Target: Virulence factor domain-containing protein from Alphaproteobacteria (possibly a single domain of it)

Target sequence: MQVTIIYWRDIPSQVVSGTGRKKSKIMLSDRFQEAIDMAAMRDKSHESSDYLEGWRKENLSEFDETAEDITASVASGLEAKFDDELLRSFVTNGGWETR

Starting nanobody (VHH), numbered sequentially: QVQLVESGGGLAQAGGSLRLSCAASGRIDSNYYMAWFRQPPGKEREFVAAGRWSGGRTYYADSVKGRFTISRDNAKNTVYLQMNSLKPEDTAVYYCAATKGPGPVFSDLYDYWGQGTQVTVSS

The predicted pose of the binder on its target:
């Protein structure tokens, strides 16, 4: 079962697994979506195209669980990893972990 | 569930304008992204414009930036695409799409799609 994390730059936004009608999707909590918006706003040096280029997929593989179980597990891990302080640091850094 | 119906397509001359409408039925909340995609003849579907239903920043493909404007009317539950300074390369079937969560350029992340409206721009 393939799992995909959708990022804007290095800030995660949602977790998706499966395809089509069997797709399982969990949007991370609002604080992630707000962090992405704030980071994009702070990066005024770029046009709308720079914002769009920030969206990326990261494919994870080698899962045997159901789409729902693994999607929830990955999302829970991301919620735990990114406390408010860490998210704030990414926002201050334009959405990047390091740069 | 969300249903989307596009309208407003048709024939335009280069330099002209059209406004596409996308009427949504069902519940759309602040976490939805609304987008327009288009499929030119013989080509893959490509991103045109998007924004969050709650408002805020809107995003455009470089090919339409400055010419097209996405907007919404919450009272009518409708999203619009104002298309100005049309070019023959804007000829395509235009699709309205929606998803809960971000999907800006990734068409496979959009859960709801309209049936499309044809836009043809002659030189």
């Amino acid at each position: 079962m393939q799992v995909t994390i959708i990022y804007w730059r290095d800030i995660p936004s949602q977790v998706v697994s499966g395809t089509g009608r069997k797709k399982s999707k969990i949007m991370l909590s609002d604080r992630f979506q707000e962090a992405i918006d704030m980071a994009a706003m702070r990066d005024k040096s770029h046009e709308s195209s720079d914002y769009l280029e920030g969206w990326r997929k990261e494919n994870l593989s080698e899962f045997d669980e159901t789409a729902e179980d693994i999607t929830a597990s990955v999302a829970s891990g991301l919620e735990a990893k990114f406390d408010d302080e860490l998210l704030r640091s990414f926002v201050t850094n334009g959405g990047w972990e390091t740069r | 569930q969300v249903q989307l119906v596009e309208s407003g397509g048709g024939l335009a001359q280069a330099g002209g304008s059209l406004r596409l409408s996308c009427a949504a039925s069902g519940r759309i909340d602040s976490n939805y992204y609304m987008a327009w995609f288009r499929q030119p003849p013989g080509k893959e579907r490509e991103f045109v414009a998007a924004g969050r239903w709650s408002g805020g920043r809107t995003y455009y493909a470089d090919s339409v930036k400055g010419r097209f404007t996405i907007s919404r009317d919450n009272a009518k539950n409708t999203v619009y695409l104002q298309m100005n300074s049309l070019k023959p390369e804007d000829t395509a079937v235009y699709y309205c799409a929606a998803t809960k969560g971000p999907g800006p350029v990734f068409s496979d992340l959009y859960d709801y799609w309209g049936q499309g409206t044809q836009v043809t721009v002659s030189s």

All structures and binding effects described here were inferred by computation, not observed.

## Mutant 1

Scoring R57H, Y59R, G101D and P104I together suggested much poorer binding than the starting design. In that design, CDR2 residues R57 and Y59 lay against target M41 and Y51/L52, respectively, while in CDR3, G101 grazed target Q14 and M27 and P104 rested on target W55. The mutant could not be placed reliably. Putting a charge beside the hydrophobic Y51/L52 patch was one possible cause.

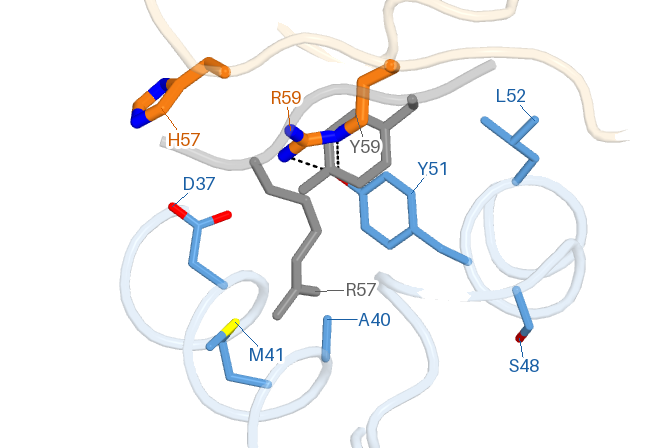
Y59R and R57H near target M41, Y51 and L52, with old side chains in gray, new ones in orange and target residues in blue. In every panel, a dashed line is a polar contact in that particular model; the description keeps to bonds found in a majority of the models.

## Mutant 2

The P102T, G103V variant was predicted to bind better and became the current lead. In CDR3, T102 gave up proline's contacts with target Q14 and M27, kept W55 and reached Q33. V103 made a backbone hydrogen bond to target Y51, where glycine had made no lasting contact. Binder Y59 also gained a hydrogen bond to target D37. Replacing the proline–glycine pair may have reshaped the loop to fit better.

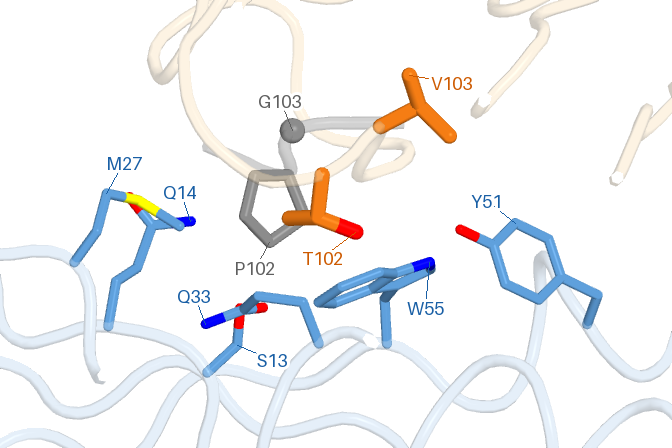
P102T and G103V beside target Q14, M27, Q33, Y51 and W55.

## Mutant 3

N31T, Y59K, T99G and D108Q were expected to leave the binder far less able to bind. N31 in CDR1 had been clear of the target, but Y59 had engaged target D37 and Y51, T99 had hydrogen-bonded to target K25, and D108 had formed salt bridges with target K23 and K57. No dependable pose emerged, perhaps because an aromatic ring and an acidic anchor were removed together.

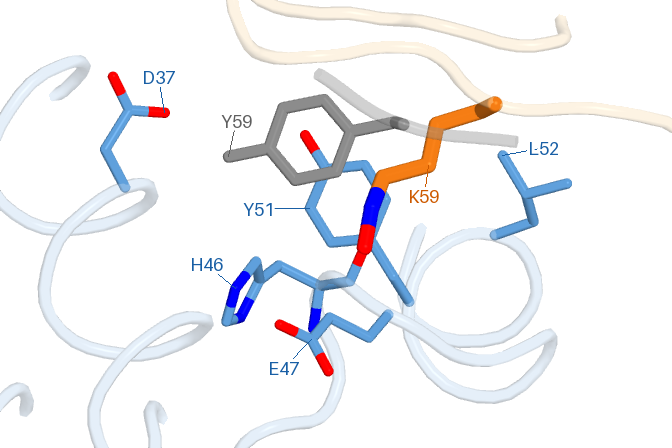
Y59K near target D37, Y51 and L52.

## Mutant 4

Following T102L and D108E, the modelled complex showed impaired binding. L102 touched the same target residues as threonine, Q33 and W55. E108 kept the salt bridge to target K57 but held K23 through a backbone hydrogen bond instead. Hydrogen bonds from binder Y59 to target D37 and binder V103 to target Y51 disappeared, which may explain the decline.

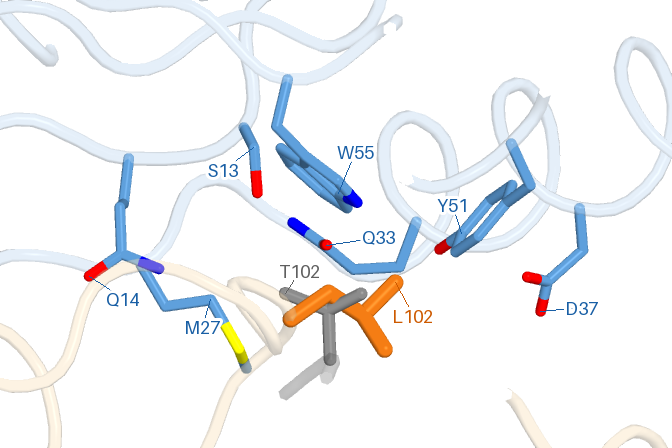
T102L beside target Q33 and W55.

## Mutant 5

Scoring T102L, P104V, D108E and L109V suggested better binding, and this mutant became the current lead. L102 now reached target I36 as well as Q33 and W55, and V104 stayed on W55. E108 behaved as in mutant 4, while V109 added target Q14 to its contacts with I6 and K25. Binder V103 gained a backbone hydrogen bond to target W55, although binder R52 and Y59 let go of target D37.

Only P104V and L109V separated this design from mutant 4, so one or both made the difference, possibly by letting CDR3 settle more closely around the target's tryptophan.

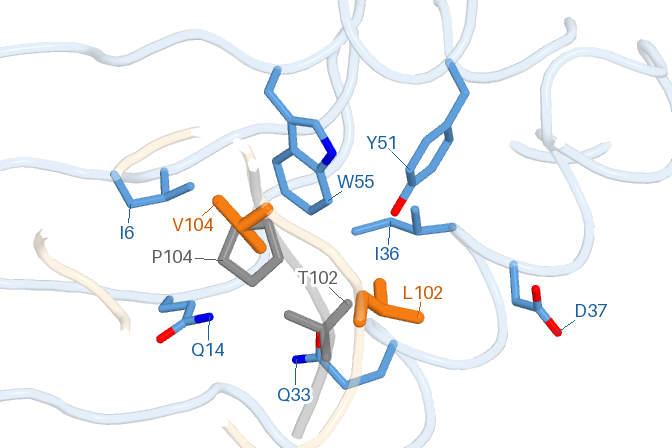
T102L and P104V around target Q33, I36 and W55.

## Mutant 6

The T99D, L102T, V103G, V109L variant was dropped, with far weaker predicted binding. D99 gained a salt bridge to target K25. However, T102 traded target Q33, I36 and W55 for a hydrogen bond to S13, G103 lost the backbone bonds to target Y51 and W55, and L109 lost target Q14. The new charge pair apparently could not compensate for loosening the middle of CDR3.

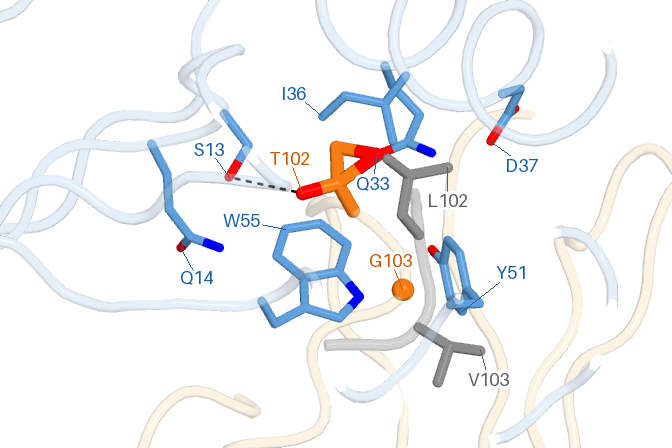
L102T and V103G near target S13, Q33, I36, Y51 and W55.

## Mutant 7

Y59R, G101L and D111S were predicted to leave the binder much less able to bind. They removed the ring lying on target Y51 and L52, added bulk beside target M27, and took away the acid paired with target K25. Any of these could have mattered, and the binding pose was too uncertain to tell.

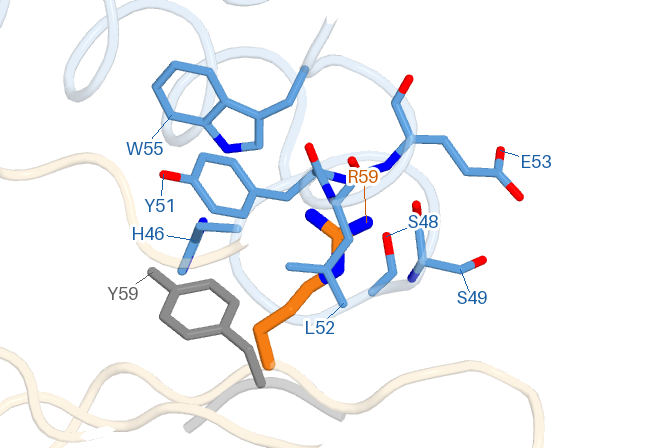
Y59R near target Y51 and L52, with the mutant laid onto the earlier design's pose.

## Mutant 8

Following D29S, R52K and G55K, the complex showed improved binding in the prediction, giving a new current lead. Binder positions 29 (CDR1) and 52 (CDR2) had no persistent target contact before or after. In CDR2, K55 formed a salt bridge with target D37, which glycine had not touched. That was the likeliest source of the gain, although the mutations were not tested separately.

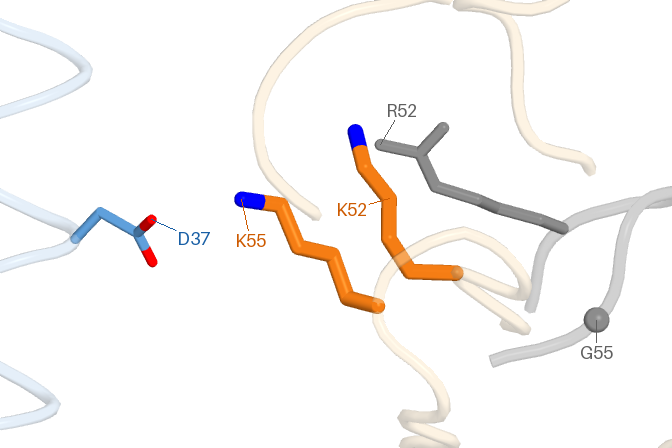
G55K and R52K with target D37, the old binder laid onto the new pose.

## Mutant 9

Scoring K100N, L102I, V103L and E108D suggested much poorer binding. Locally, little changed: N100 still only brushed target M27, I102 and D108 kept their predecessors' partners, and L103 added side-chain contact with target Y51. Further away, binder K55 lost target D37 and framework K65 lost target S48. The binder may have shifted, but the contacts did not clearly account for so large a decline.

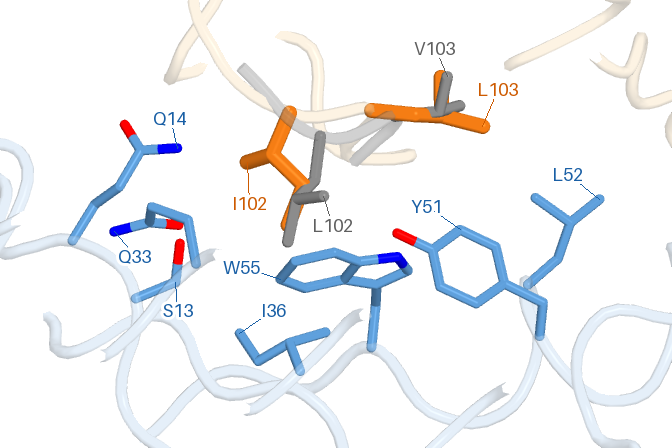
L102I and V103L near target Q33, I36, Y51 and W55.

## Mutant 10

The G101R, V105M variant was computed to bind far worse and was set aside. R101 lay against target M27 and Q33 and formed a salt bridge with D30, while M105 kept valine's contacts with target L52 and W55. Binder K55, K65 and E108 lost their bonds to target D37, S48 and K23, respectively. Accommodating the longer side chains may have disturbed the rest of the interface.

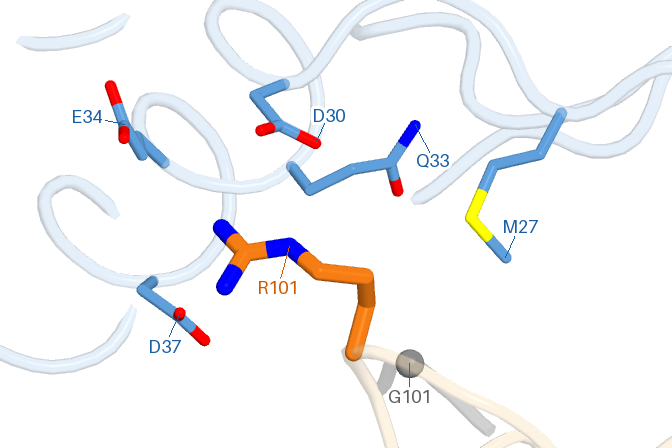
G101R beside target M27, D30 and Q33.

## Mutant 11

K100R, V103L and V109M were expected to leave the binder markedly less able to bind. R100 remained at the margin of target M27. L103 leaned on target Y51 but lost its backbone bond there, and M109 moved from target Q14 to I6 and V16. The salt bridge from binder K55 to target D37 also went. The compact valines may simply have fitted better.

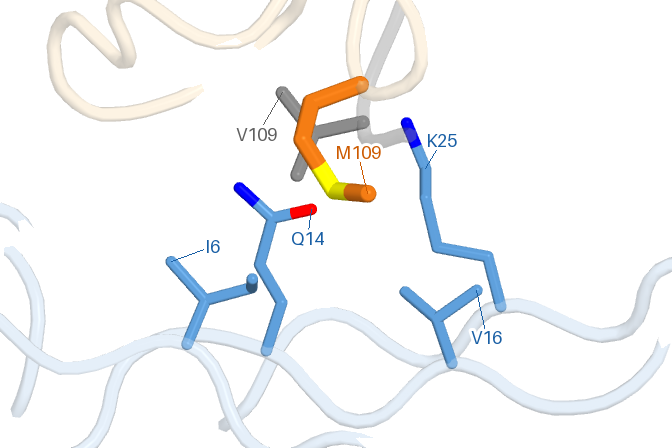
V109M among target I6, Q14, V16 and K25.

## Mutant 12

Following T99Y, V104I, V105S and F106Y, modelled binding was severely impaired. Y99 only skimmed target Q14, and I104 moved from target W55 to Y51 and L52. S105 left target W55 and hardly reached L52, which framework F47 also lost. Y106 kept phenylalanine's contacts and added hydrogen bonds to the backbone of target W55 and R56, but these seemingly did not offset the lost hydrophobic cover.

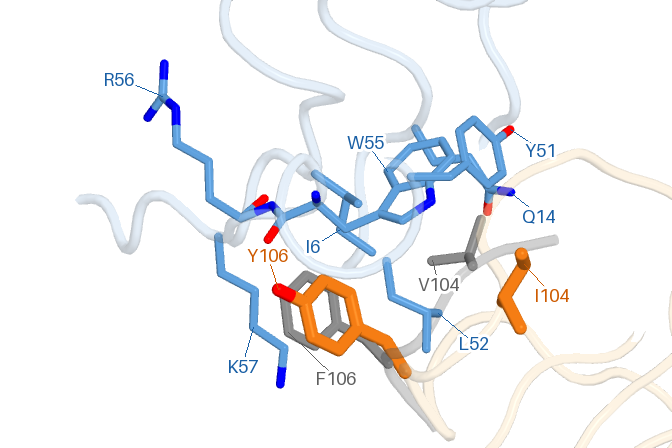
F106Y and V104I near target Y51, L52, W55, R56 and K57.

## Mutant 13

Scoring Y59V, T99W and V103F suggested far poorer binding. The mutations shrank the residue covering target S48, Y51 and L52, and put large rings near target K25 and at the point where CDR3's backbone met target Y51 and W55. With no credible pose, lost cover and crowding remained only guesses.

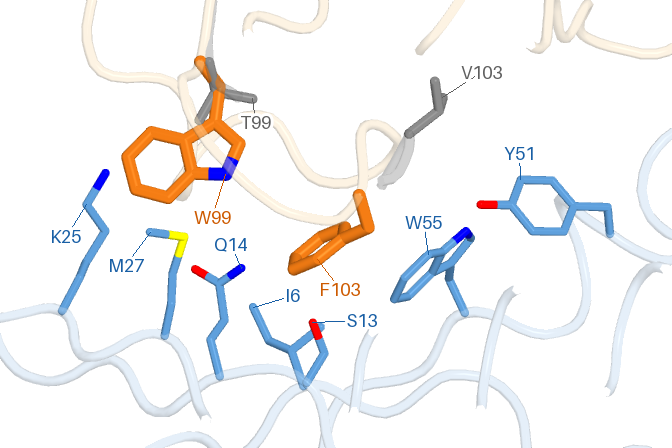
V103F and T99W near target K25, Y51 and W55.

## Mutant 14

The G101P, V104M variant was discarded, as it was predicted to bind much worse. P101 made fuller contact with target M27 and reached Q33, while M104 stayed on target W55. These contacts did not explain the result. Every mutant that replaced G101 had fared badly, so the loop may have needed glycine's small size or backbone freedom.

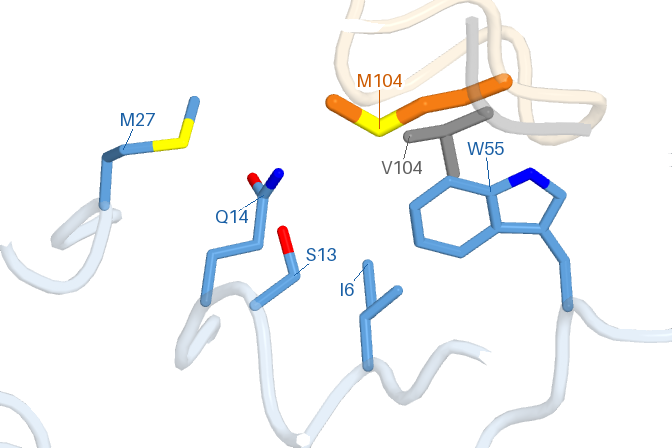
V104M beside target Q14, M27 and W55.

## Mutant 15

Y59L, T99I, V103D and Y110F were predicted to leave the binder far less able to bind. In the current lead, Y59 covered target S48, Y51 and L52, T99 grazed K25, and the backbones of V103 and Y110 bonded to target Y51/W55 and K23, respectively. The mutant's placement was unresolved. Aspartate at 103 would plausibly have been costly between aromatic rings.

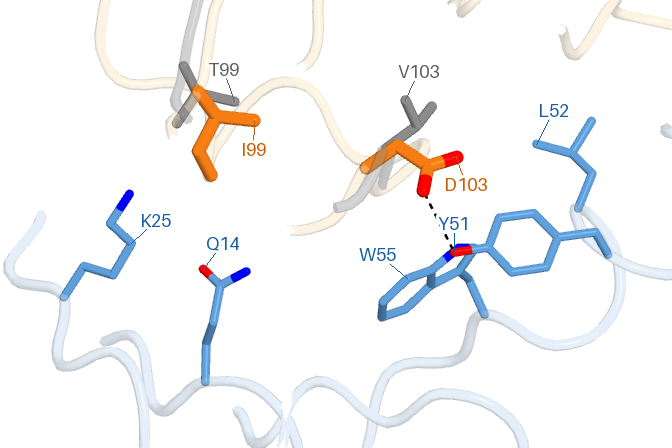
V103D and T99I near target K25, Y51 and W55.

## Mutant 16

Following S29F, T99N, L102T and V109I, the computed complex showed greatly impaired binding. F29 stayed away from the target, N99 hydrogen-bonded to target K25, and I109 added target I6. T102 kept target W55 but lost Q33 and I36, and binder V103 lost its bond to target Y51. As in mutant 6, threonine appeared too short to reach I36.

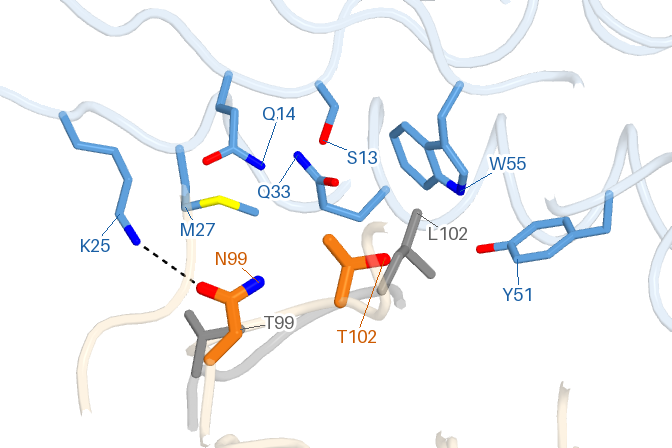
L102T and T99N near target K25, Q33 and W55.

## Mutant 17

Scoring Y59L, T99L and Y110F suggested much poorer binding. L59 still touched target Y51 and L52 but exchanged S48 for E47. L99 and F110 made no sustained contact, so the backbone bond to target K23 from position 110 was gone. Binder K55 and K65 also lost target D37 and S48. Staying hydrophobic was evidently not enough to preserve this network.

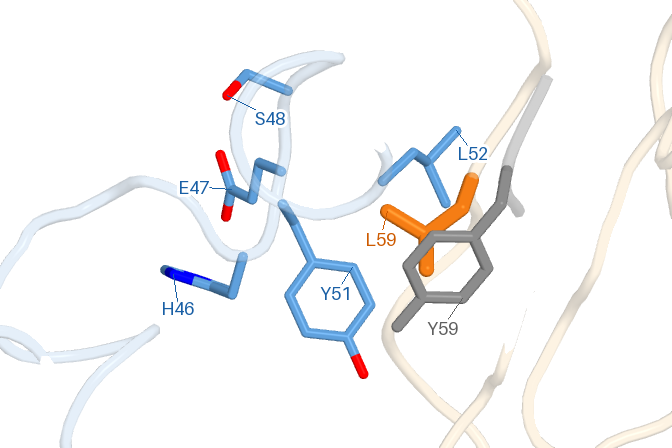
Y59L beside target E47, S48, Y51 and L52.

## Mutant 18

The T99R, Y110L variant was predicted to bind worse and was not kept. R99 hydrogen-bonded to target Q14, the backbone bond at binder position 110 switched from target K23 to K25, and binder K65 lost target S48. This rearrangement at the base of CDR3 may have cost more than the new bonds returned.

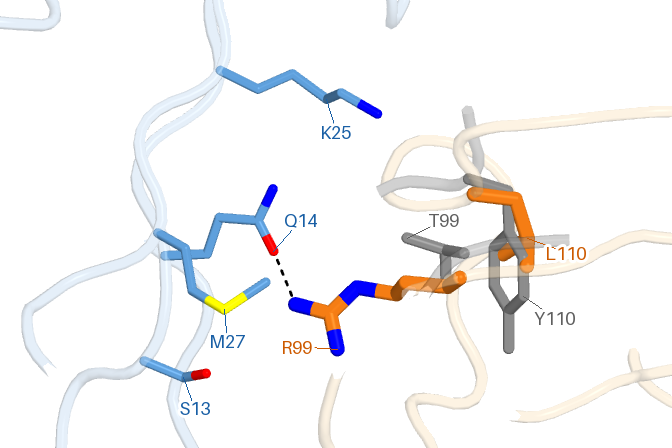
T99R and Y110L near target Q14 and K25.

## Mutant 19

T99I, V103D, F106A and E108G were expected to leave the binder much less able to bind. Besides altering the residue near target K25 and placing an acid beside target Y51 and W55, they removed the ring spanning target I6, W55, R56 and K57 and the salt bridge to K57. No trustworthy pose was found, consistent with losing several anchors at once.

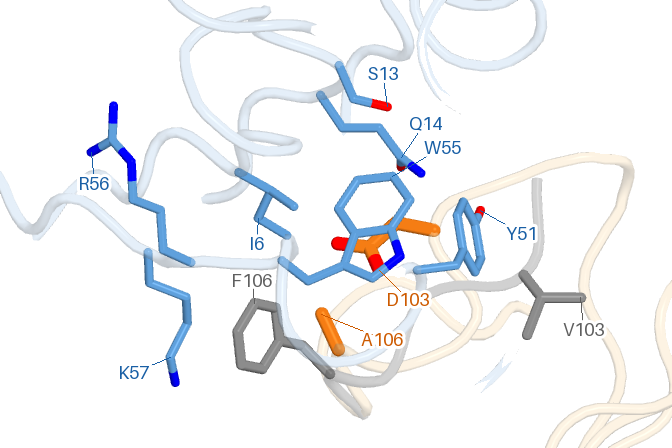
V103D and F106A near target I6, Y51, W55 and K57, with the mutant laid onto the earlier design's pose.

## What the target wanted

Mutant 8 was the best design overall, with a confidently modelled interface and far better predicted binding than the start. It carried D29S, R52K, G55K, P102L, G103V, P104V, D108E and L109V.

Its sequence: QVQLVESGGGLAQAGGSLRLSCAASGRISSNYYMAWFRQPPGKEREFVAAGKWSKGRTYYADSVKGRFTISRDNAKNTVYLQMNSLKPEDTAVYYCAATKGLVVVFSEVYDYWGQGTQVTVSS

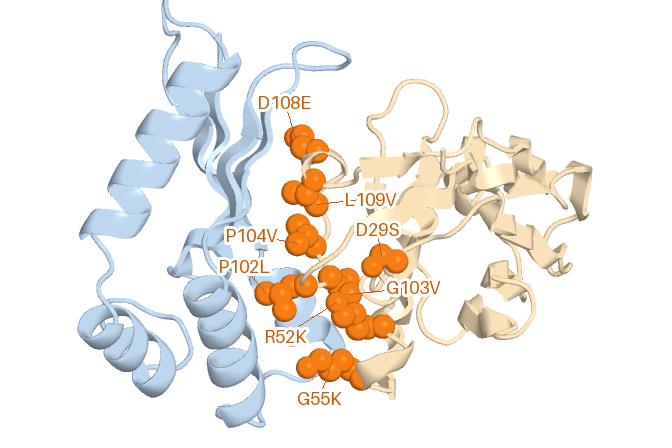
The whole final complex, with the target in pale blue, the binder in pale orange and side chains that differ from the start as orange spheres.

The predictions favored a hydrophobic CDR3 gathered around target W55. Leucine at 102 reached target I36, valines at 103–105 lay along target Y51, L52 and W55, and phenylalanine at 106 extended to target I6 and K57. Valine at 109 suited the site beside target Q14. Outside CDR3, tyrosine at 59 and framework F47 covered target L52, and K65 hydrogen-bonded to target S48.

Around this core, the predictions favored complementary charges: binder K55 for target D37, E108 for target K57 and D111 for target K25. Backbone hydrogen bonds from binder 103 and 108–110 completed the interface, while binder D62 remained near the like-charged target E53.

They disfavored mutants that replaced Y59, T99 or G101, enlarged the lead's CDR3 valines, or put polar residues into its hydrophobic stretch. Because these mutations came in groups, the preference at any single position remained an inference. Extra contacts alone were a poor guide, since several mutants gained a bond and still lost predicted binding.